Reshaping a nanobody against a Weissella oxidase family protein

The surface this nanobody covers combines strands bearing nonpolar side chains, a helical stretch rich in glycine and alanine, and polar loops with charged residues in and around them. It belongs to the target, a pyridoxamine 5'-phosphate oxidase family protein from Weissella. All structures and outcomes here come from computer prediction, with nothing measured at the bench.

Target sequence, possibly a single domain: MANFNEYVAAAGQLLVMATAVDNQPSTRIMGFAQSTEAPNKWYLVTDPASAKVAELDANSKVAFNTMMGEGGRRISSNKGTLVRSEKTWADVKHYFEENKGFMAGHPTPEQEIILELTFPSALLASFVEAPEVINF

Starting nanobody: QVQLVESGGGLVQAGGSLRLSCAASGSIRTIYDAGWYRQAPGKQREVVATSFGDGSTYYADSVKGRFTISRDNDKNTVDLQMNNLKPEDTADYYCRALVWLPDGDLYFYWGQGTQVTVSS

Residues are numbered sequentially along each chain, without an antibody numbering scheme. Each round alters the incumbent, the best design so far.

Round 1. Q: What does D105N/L106D/F108L do in the binder's CDR3? A: The variant scores far below the starting design and is dropped. Originally, binder D105 forms a salt bridge with target K52, binder L106 rests against target L14 and I29, and binder F108 also meets target I29. The variant cannot be placed reliably, so its contacts are unknown. Removing a charge pair and putting a carboxylate on a nonpolar patch could both hurt, but their effects cannot be separated.

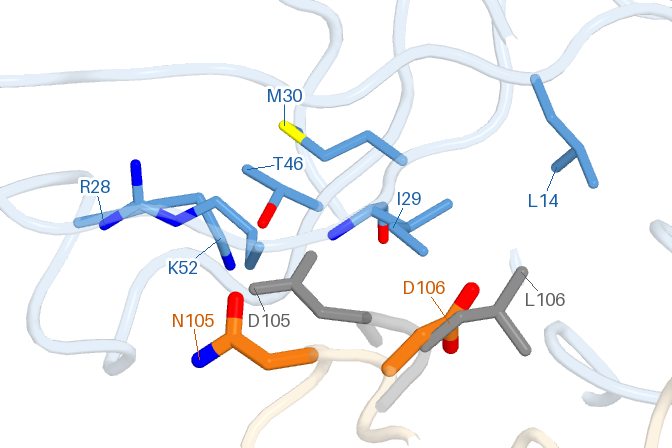
L106D and D105N, laid onto the earlier design's pose near target L14, I29 and K52, with old side chains gray, new ones orange and target residues blue. Only one of the repeated predictions is pictured each time, with dashes for its possible hydrogen bonds; the discussion ignores those that don't recur across predictions.

Round 2. Q: How does L106Y fare? A: It underperforms heavily in silico. The binder's leucine fits against target L14 and I29 while its backbone hydrogen bonds to that of I29. Tyrosine leaves no trustworthy pose, perhaps because its ring is too bulky to fit while the backbones stay paired.

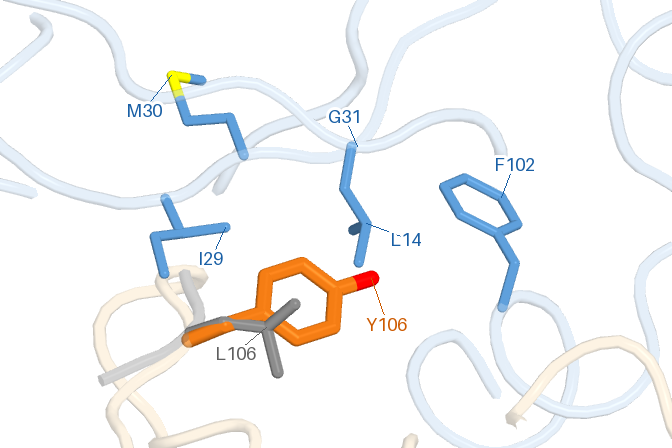
L106Y beside target L14, I29, M30, G31 and F102.

Round 3. Q: What follows from D103N? A: The modelled interface deteriorates. Binder D103 has a hydrogen bond with target K52 that involves the backbone, whereas asparagine only grazes target T46, D47, S50 and K52. Binder D105 also loses its packing with target K52, and binder L106 with target L14, although binder G53 gains a backbone hydrogen bond to target G101. Since the two side chains are similar in shape, the negative charge probably helps seat the loop.

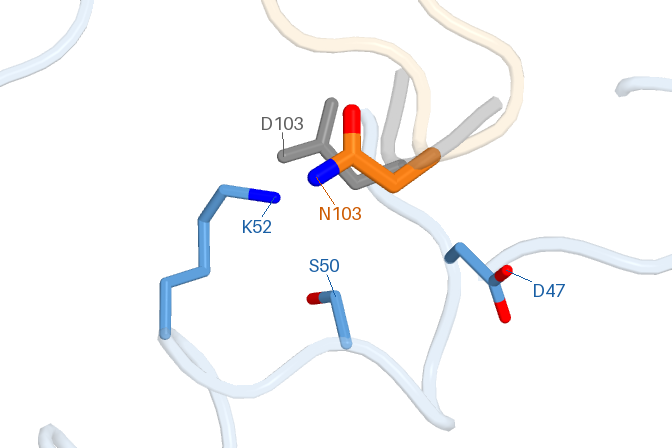
D103N near target D47, S50 and K52.

Round 4. Q: And D103K, at the same position? A: This scores far below the incumbent. Where aspartate hydrogen bonds with target K52, lysine yields no dependable arrangement of the complex. A long, positive side chain is plausibly unwelcome beside the target's own lysine.

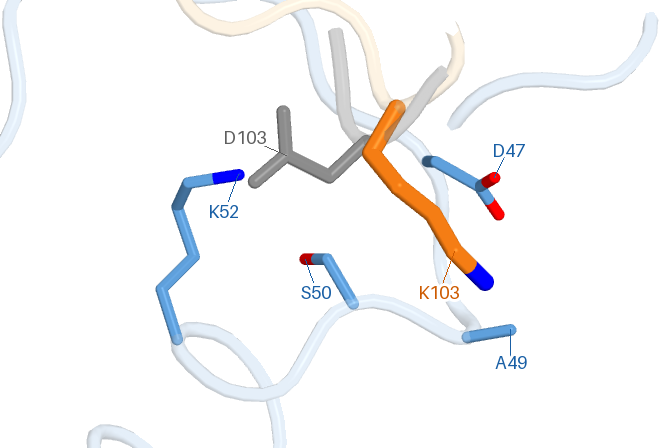
D103K with target D47, A49, S50 and K52.

Round 5. Q: What is the effect of R29N in CDR1? A: The variant underperforms in silico, so the starting design remains the incumbent. Binder R29 hydrogen bonds to the backbone of target G105 and forms a salt bridge with target E112. Asparagine keeps the hydrogen bond and leans on target P107, but it is short and neutral. The missing salt bridge is the likely cost.

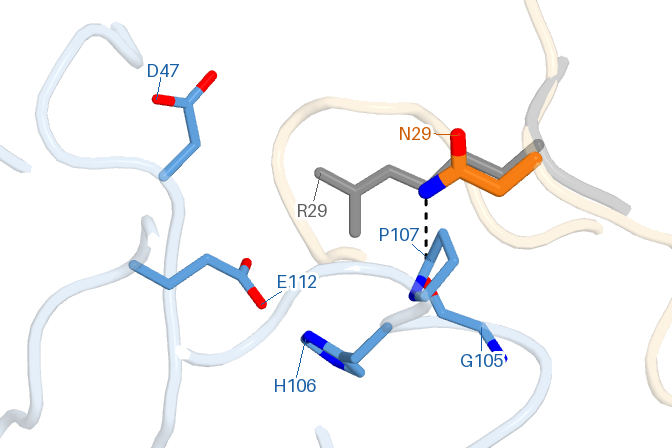
R29N among target G105, H106, P107 and E112.

Round 6. Q: What happens with Y58D in CDR2? A: It scores above the starting design and becomes the incumbent. Neither tyrosine nor aspartate at binder position 58 makes lasting contact with the target, and elsewhere binder D105 loses its packing against target K52. The contacts do not explain the gain.

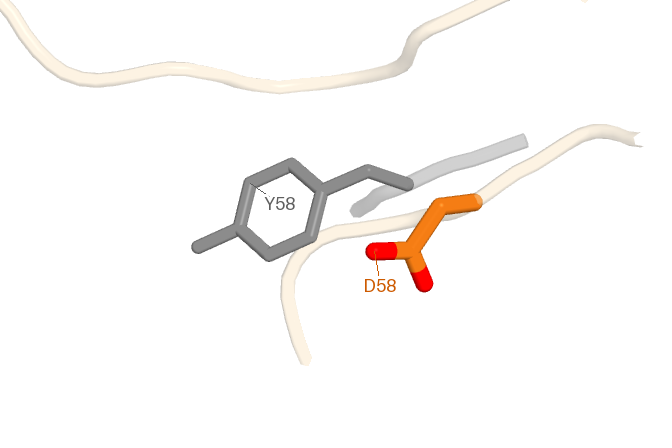
Y58D, with no target residue near enough to be drawn.

Round 7. Q: How does Y32Q/W100I/D103K compare with the incumbent? A: It scores far below. In the incumbent, binder Y32 lies against target L14 and G101, while binder W100 hydrogen bonds to the backbone of target G101 and covers target F102, G105 and H106. No credible pose emerges for the variant. Losing the aromatic rings may matter, but D103K is already very damaging alone in round 4.

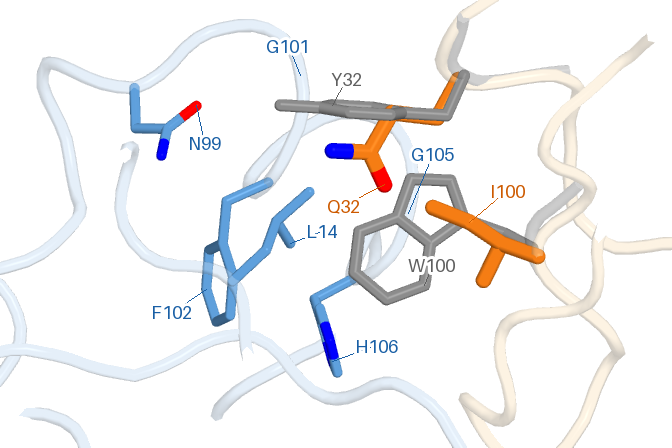
W100I and Y32Q, overlaid on the earlier design's pose near target L14, G101, F102, G105 and H106.

Round 8. Q: What does L106T do? A: The modelled interface deteriorates sharply. Leucine's fit against target L14 and I29 gives way to a complex too uncertain to read. Threonine is shorter, more polar and branched close to the backbone. Taken with the tyrosine result, this suggests that the site needs both the shape and the nonpolar character of leucine.

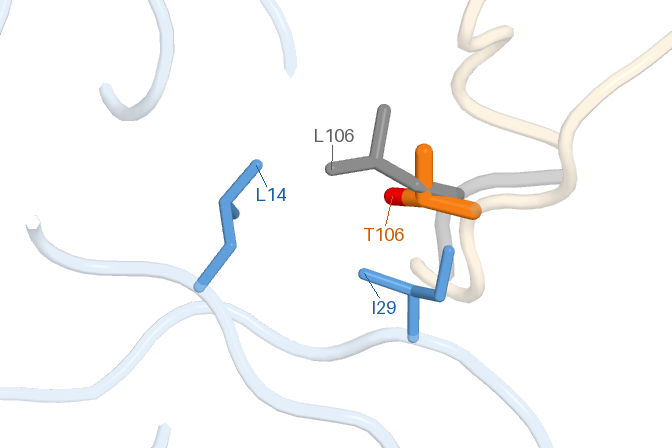
L106T next to target L14 and I29.

Round 9. Q: What comes of T30I/W100L/L106A? A: The combination underperforms by a wide margin in silico. Binder I30 meets target A104 just as threonine does. Binder L100 keeps only the contact with target G105, giving up the hydrogen bond to target G101 and the packing with target F102 and H106. Binder A106 still touches target I29 and pairs with its backbone, but both it and binder Y32 lose target L14. Thinner nonpolar coverage probably contributes, though no single change can be blamed.

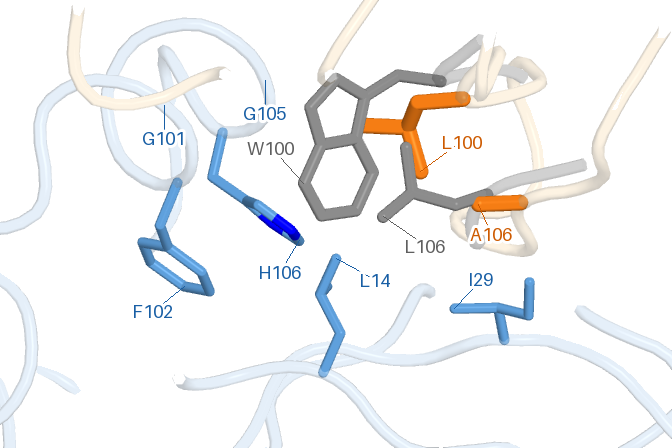
W100L and L106A with target L14, I29, G101, F102, G105 and H106.

Round 10. Q: How does W100L behave alone? A: It scores far below the incumbent. Tryptophan spans target F102, G105 and H106 and bonds to target G101, whereas the leucine variant cannot be positioned with confidence. Glycines leave a helix's backbone exposed, which likely suits a broad, flat ring carrying a hydrogen bond donor. Leucine's side chain offers neither feature.

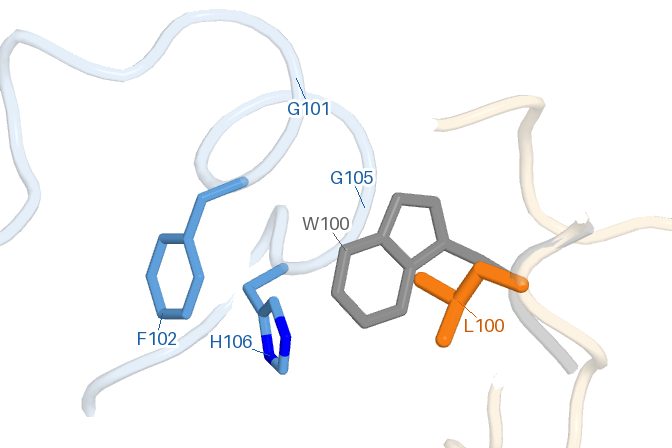
W100L facing target G101, F102, G105 and H106.

Round 11. Q: Where does W100L/P102R/L106V land? A: The modelled interface deteriorates severely. The changes replace the binder's tryptophan on the target helix, its leucine at target L14 and I29, and a proline that only brushes target D47. There is no reliable pose from which to read new contacts. W100L could account for the result by itself, so little is learned about the other two changes.

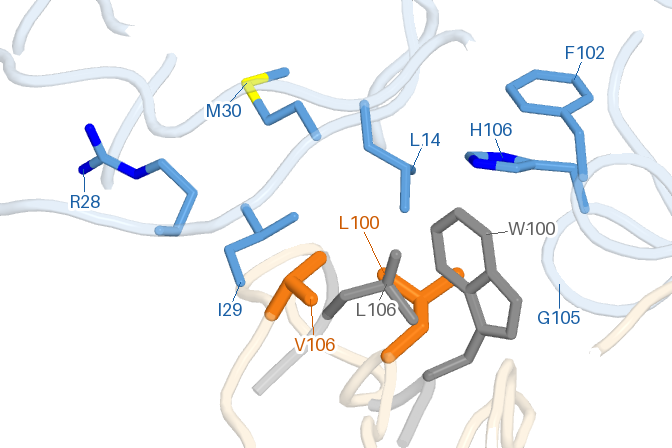
W100L and L106V, placed on the earlier design's pose beside target L14, I29, F102, G105 and H106.

Round 12. Q: What is the result of D54N/P102S/D103L? A: It greatly underperforms in silico, leaving the Y58D design as incumbent. Binder positions 54 and 102 lose their faint contacts with target K100 and D47, respectively. Binder L103 merely skims target D47 and K52, without aspartate's hydrogen bond. Further away, binder R29 trades its salt bridge with target E112 for packing against target G105 and P107, binder Y107 leaves target R28, and binder Y32 gains a hydrogen bond to target N99. The result fits a preference for an acid at binder position 103, without isolating it.

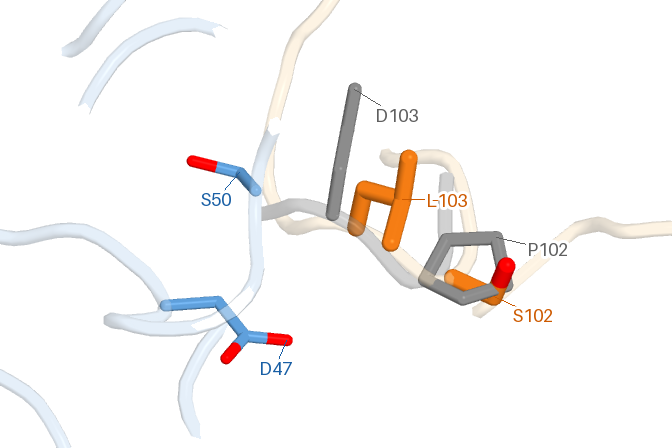
D103L and P102S near target D47 and S50.

Round 13. Q: What does G53S/L101R/D103E bring? A: It outperforms the incumbent in silico, and all three changes are carried forward with Y58D. Binder E103 keeps the backbone-mediated hydrogen bond with target K52, adds another with target T46, pairs backbone to backbone with target D47 and lies against target S50. Binder D105 regains its packing with target K52, and binder L106 reaches target M30. Meanwhile, binder S53 only grazes target K100 and G101, losing the backbone hydrogen bond that glycine makes to the latter in the incumbent, and binder R101 makes a faint new contact with target R28. Glutamate's longer reach with the same charge is a reasonable explanation, but the credit belongs to the set.

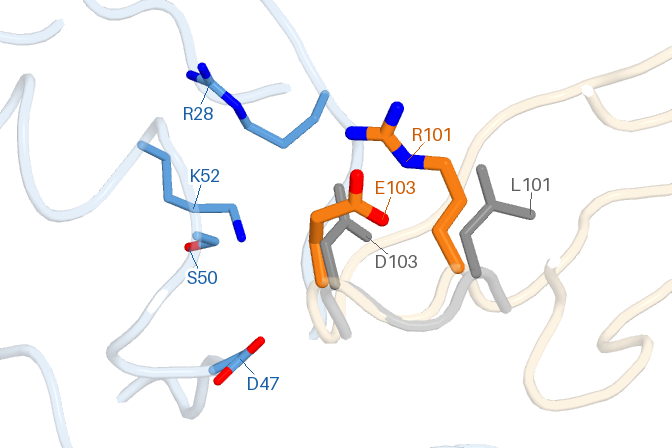
D103E and L101R with target R28, D47, S50 and K52.

Round 14. Q: How does the design respond to R29G? A: The variant scores far below the incumbent and is discarded. Binder R29 engages target E112 and the backbone of target G105, and with glycine no convincing pose is found. Glycine has no side chain for either interaction and may also loosen CDR1. That could explain why the setback is larger than with asparagine, which keeps the hydrogen bond.

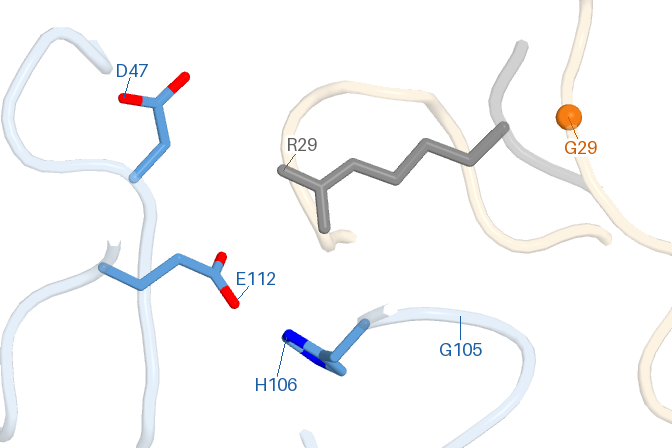
R29G near target D47, G105, H106 and E112.

Round 15. Q: What does G104A do in the binder's CDR3? A: The modelled interface improves, and the change is kept. The binder's glycine makes only glancing contact with target V45, T46, D47, H106 and E112. Alanine settles against target T46 and D47, although binder E103 loses its backbone pairing with target D47. The added methyl probably fills a small gap and may also steady the loop.

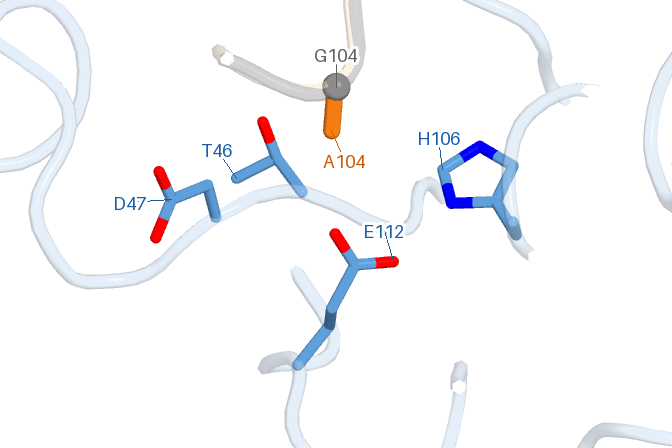
G104A beside target T46, D47, H106 and E112.

The best design overall carries G53S/Y58D/L101R/D103E/G104A. It scores far above the starting nanobody, and its interface is predicted with confidence.

Final nanobody: QVQLVESGGGLVQAGGSLRLSCAASGSIRTIYDAGWYRQAPGKQREVVATSFSDGSTDYADSVKGRFTISRDNDKNTVDLQMNNLKPEDTADYYCRALVWRPEADLYFYWGQGTQVTVSS

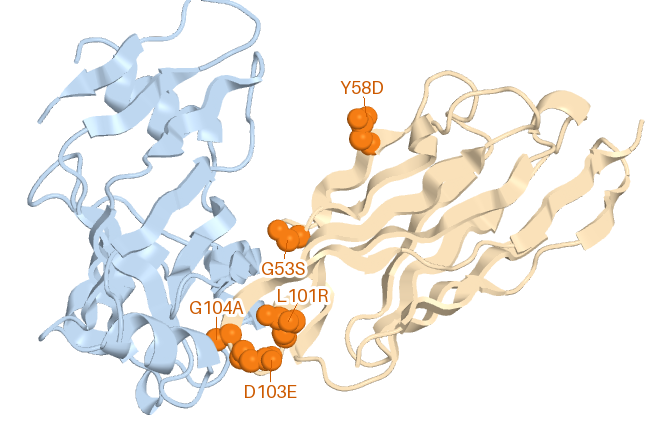
The whole final complex, with the target pale blue, the binder pale orange and side chains that differ from the start as orange spheres.

The predictions favor a binder whose interface is carried by CDR3 with support from CDR1. They call for tryptophan at binder position 100, lying over target G101, F102, G105 and H106, and leucine at binder position 106, against target I29 and M30 with its backbone paired to the strand. Binder position 29 is best served by arginine, which reaches target E112. Position 103 of the binder favors an acid near target K52, with glutamate in the best design, and its neighbor at 104 does better as alanine than as glycine.

Binder T30, Y32, D105 and F108 complete the predicted interface, supplying packing and a salt bridge to target K52, though none is tested alone. Aspartate at binder position 58 is favored for reasons the contacts leave open. On the binder, the predictions argue against shortening and neutralizing R29, exchanging W100 for a smaller aliphatic residue, putting a neutral or positive side chain at 103, and making L106 bulkier or more polar.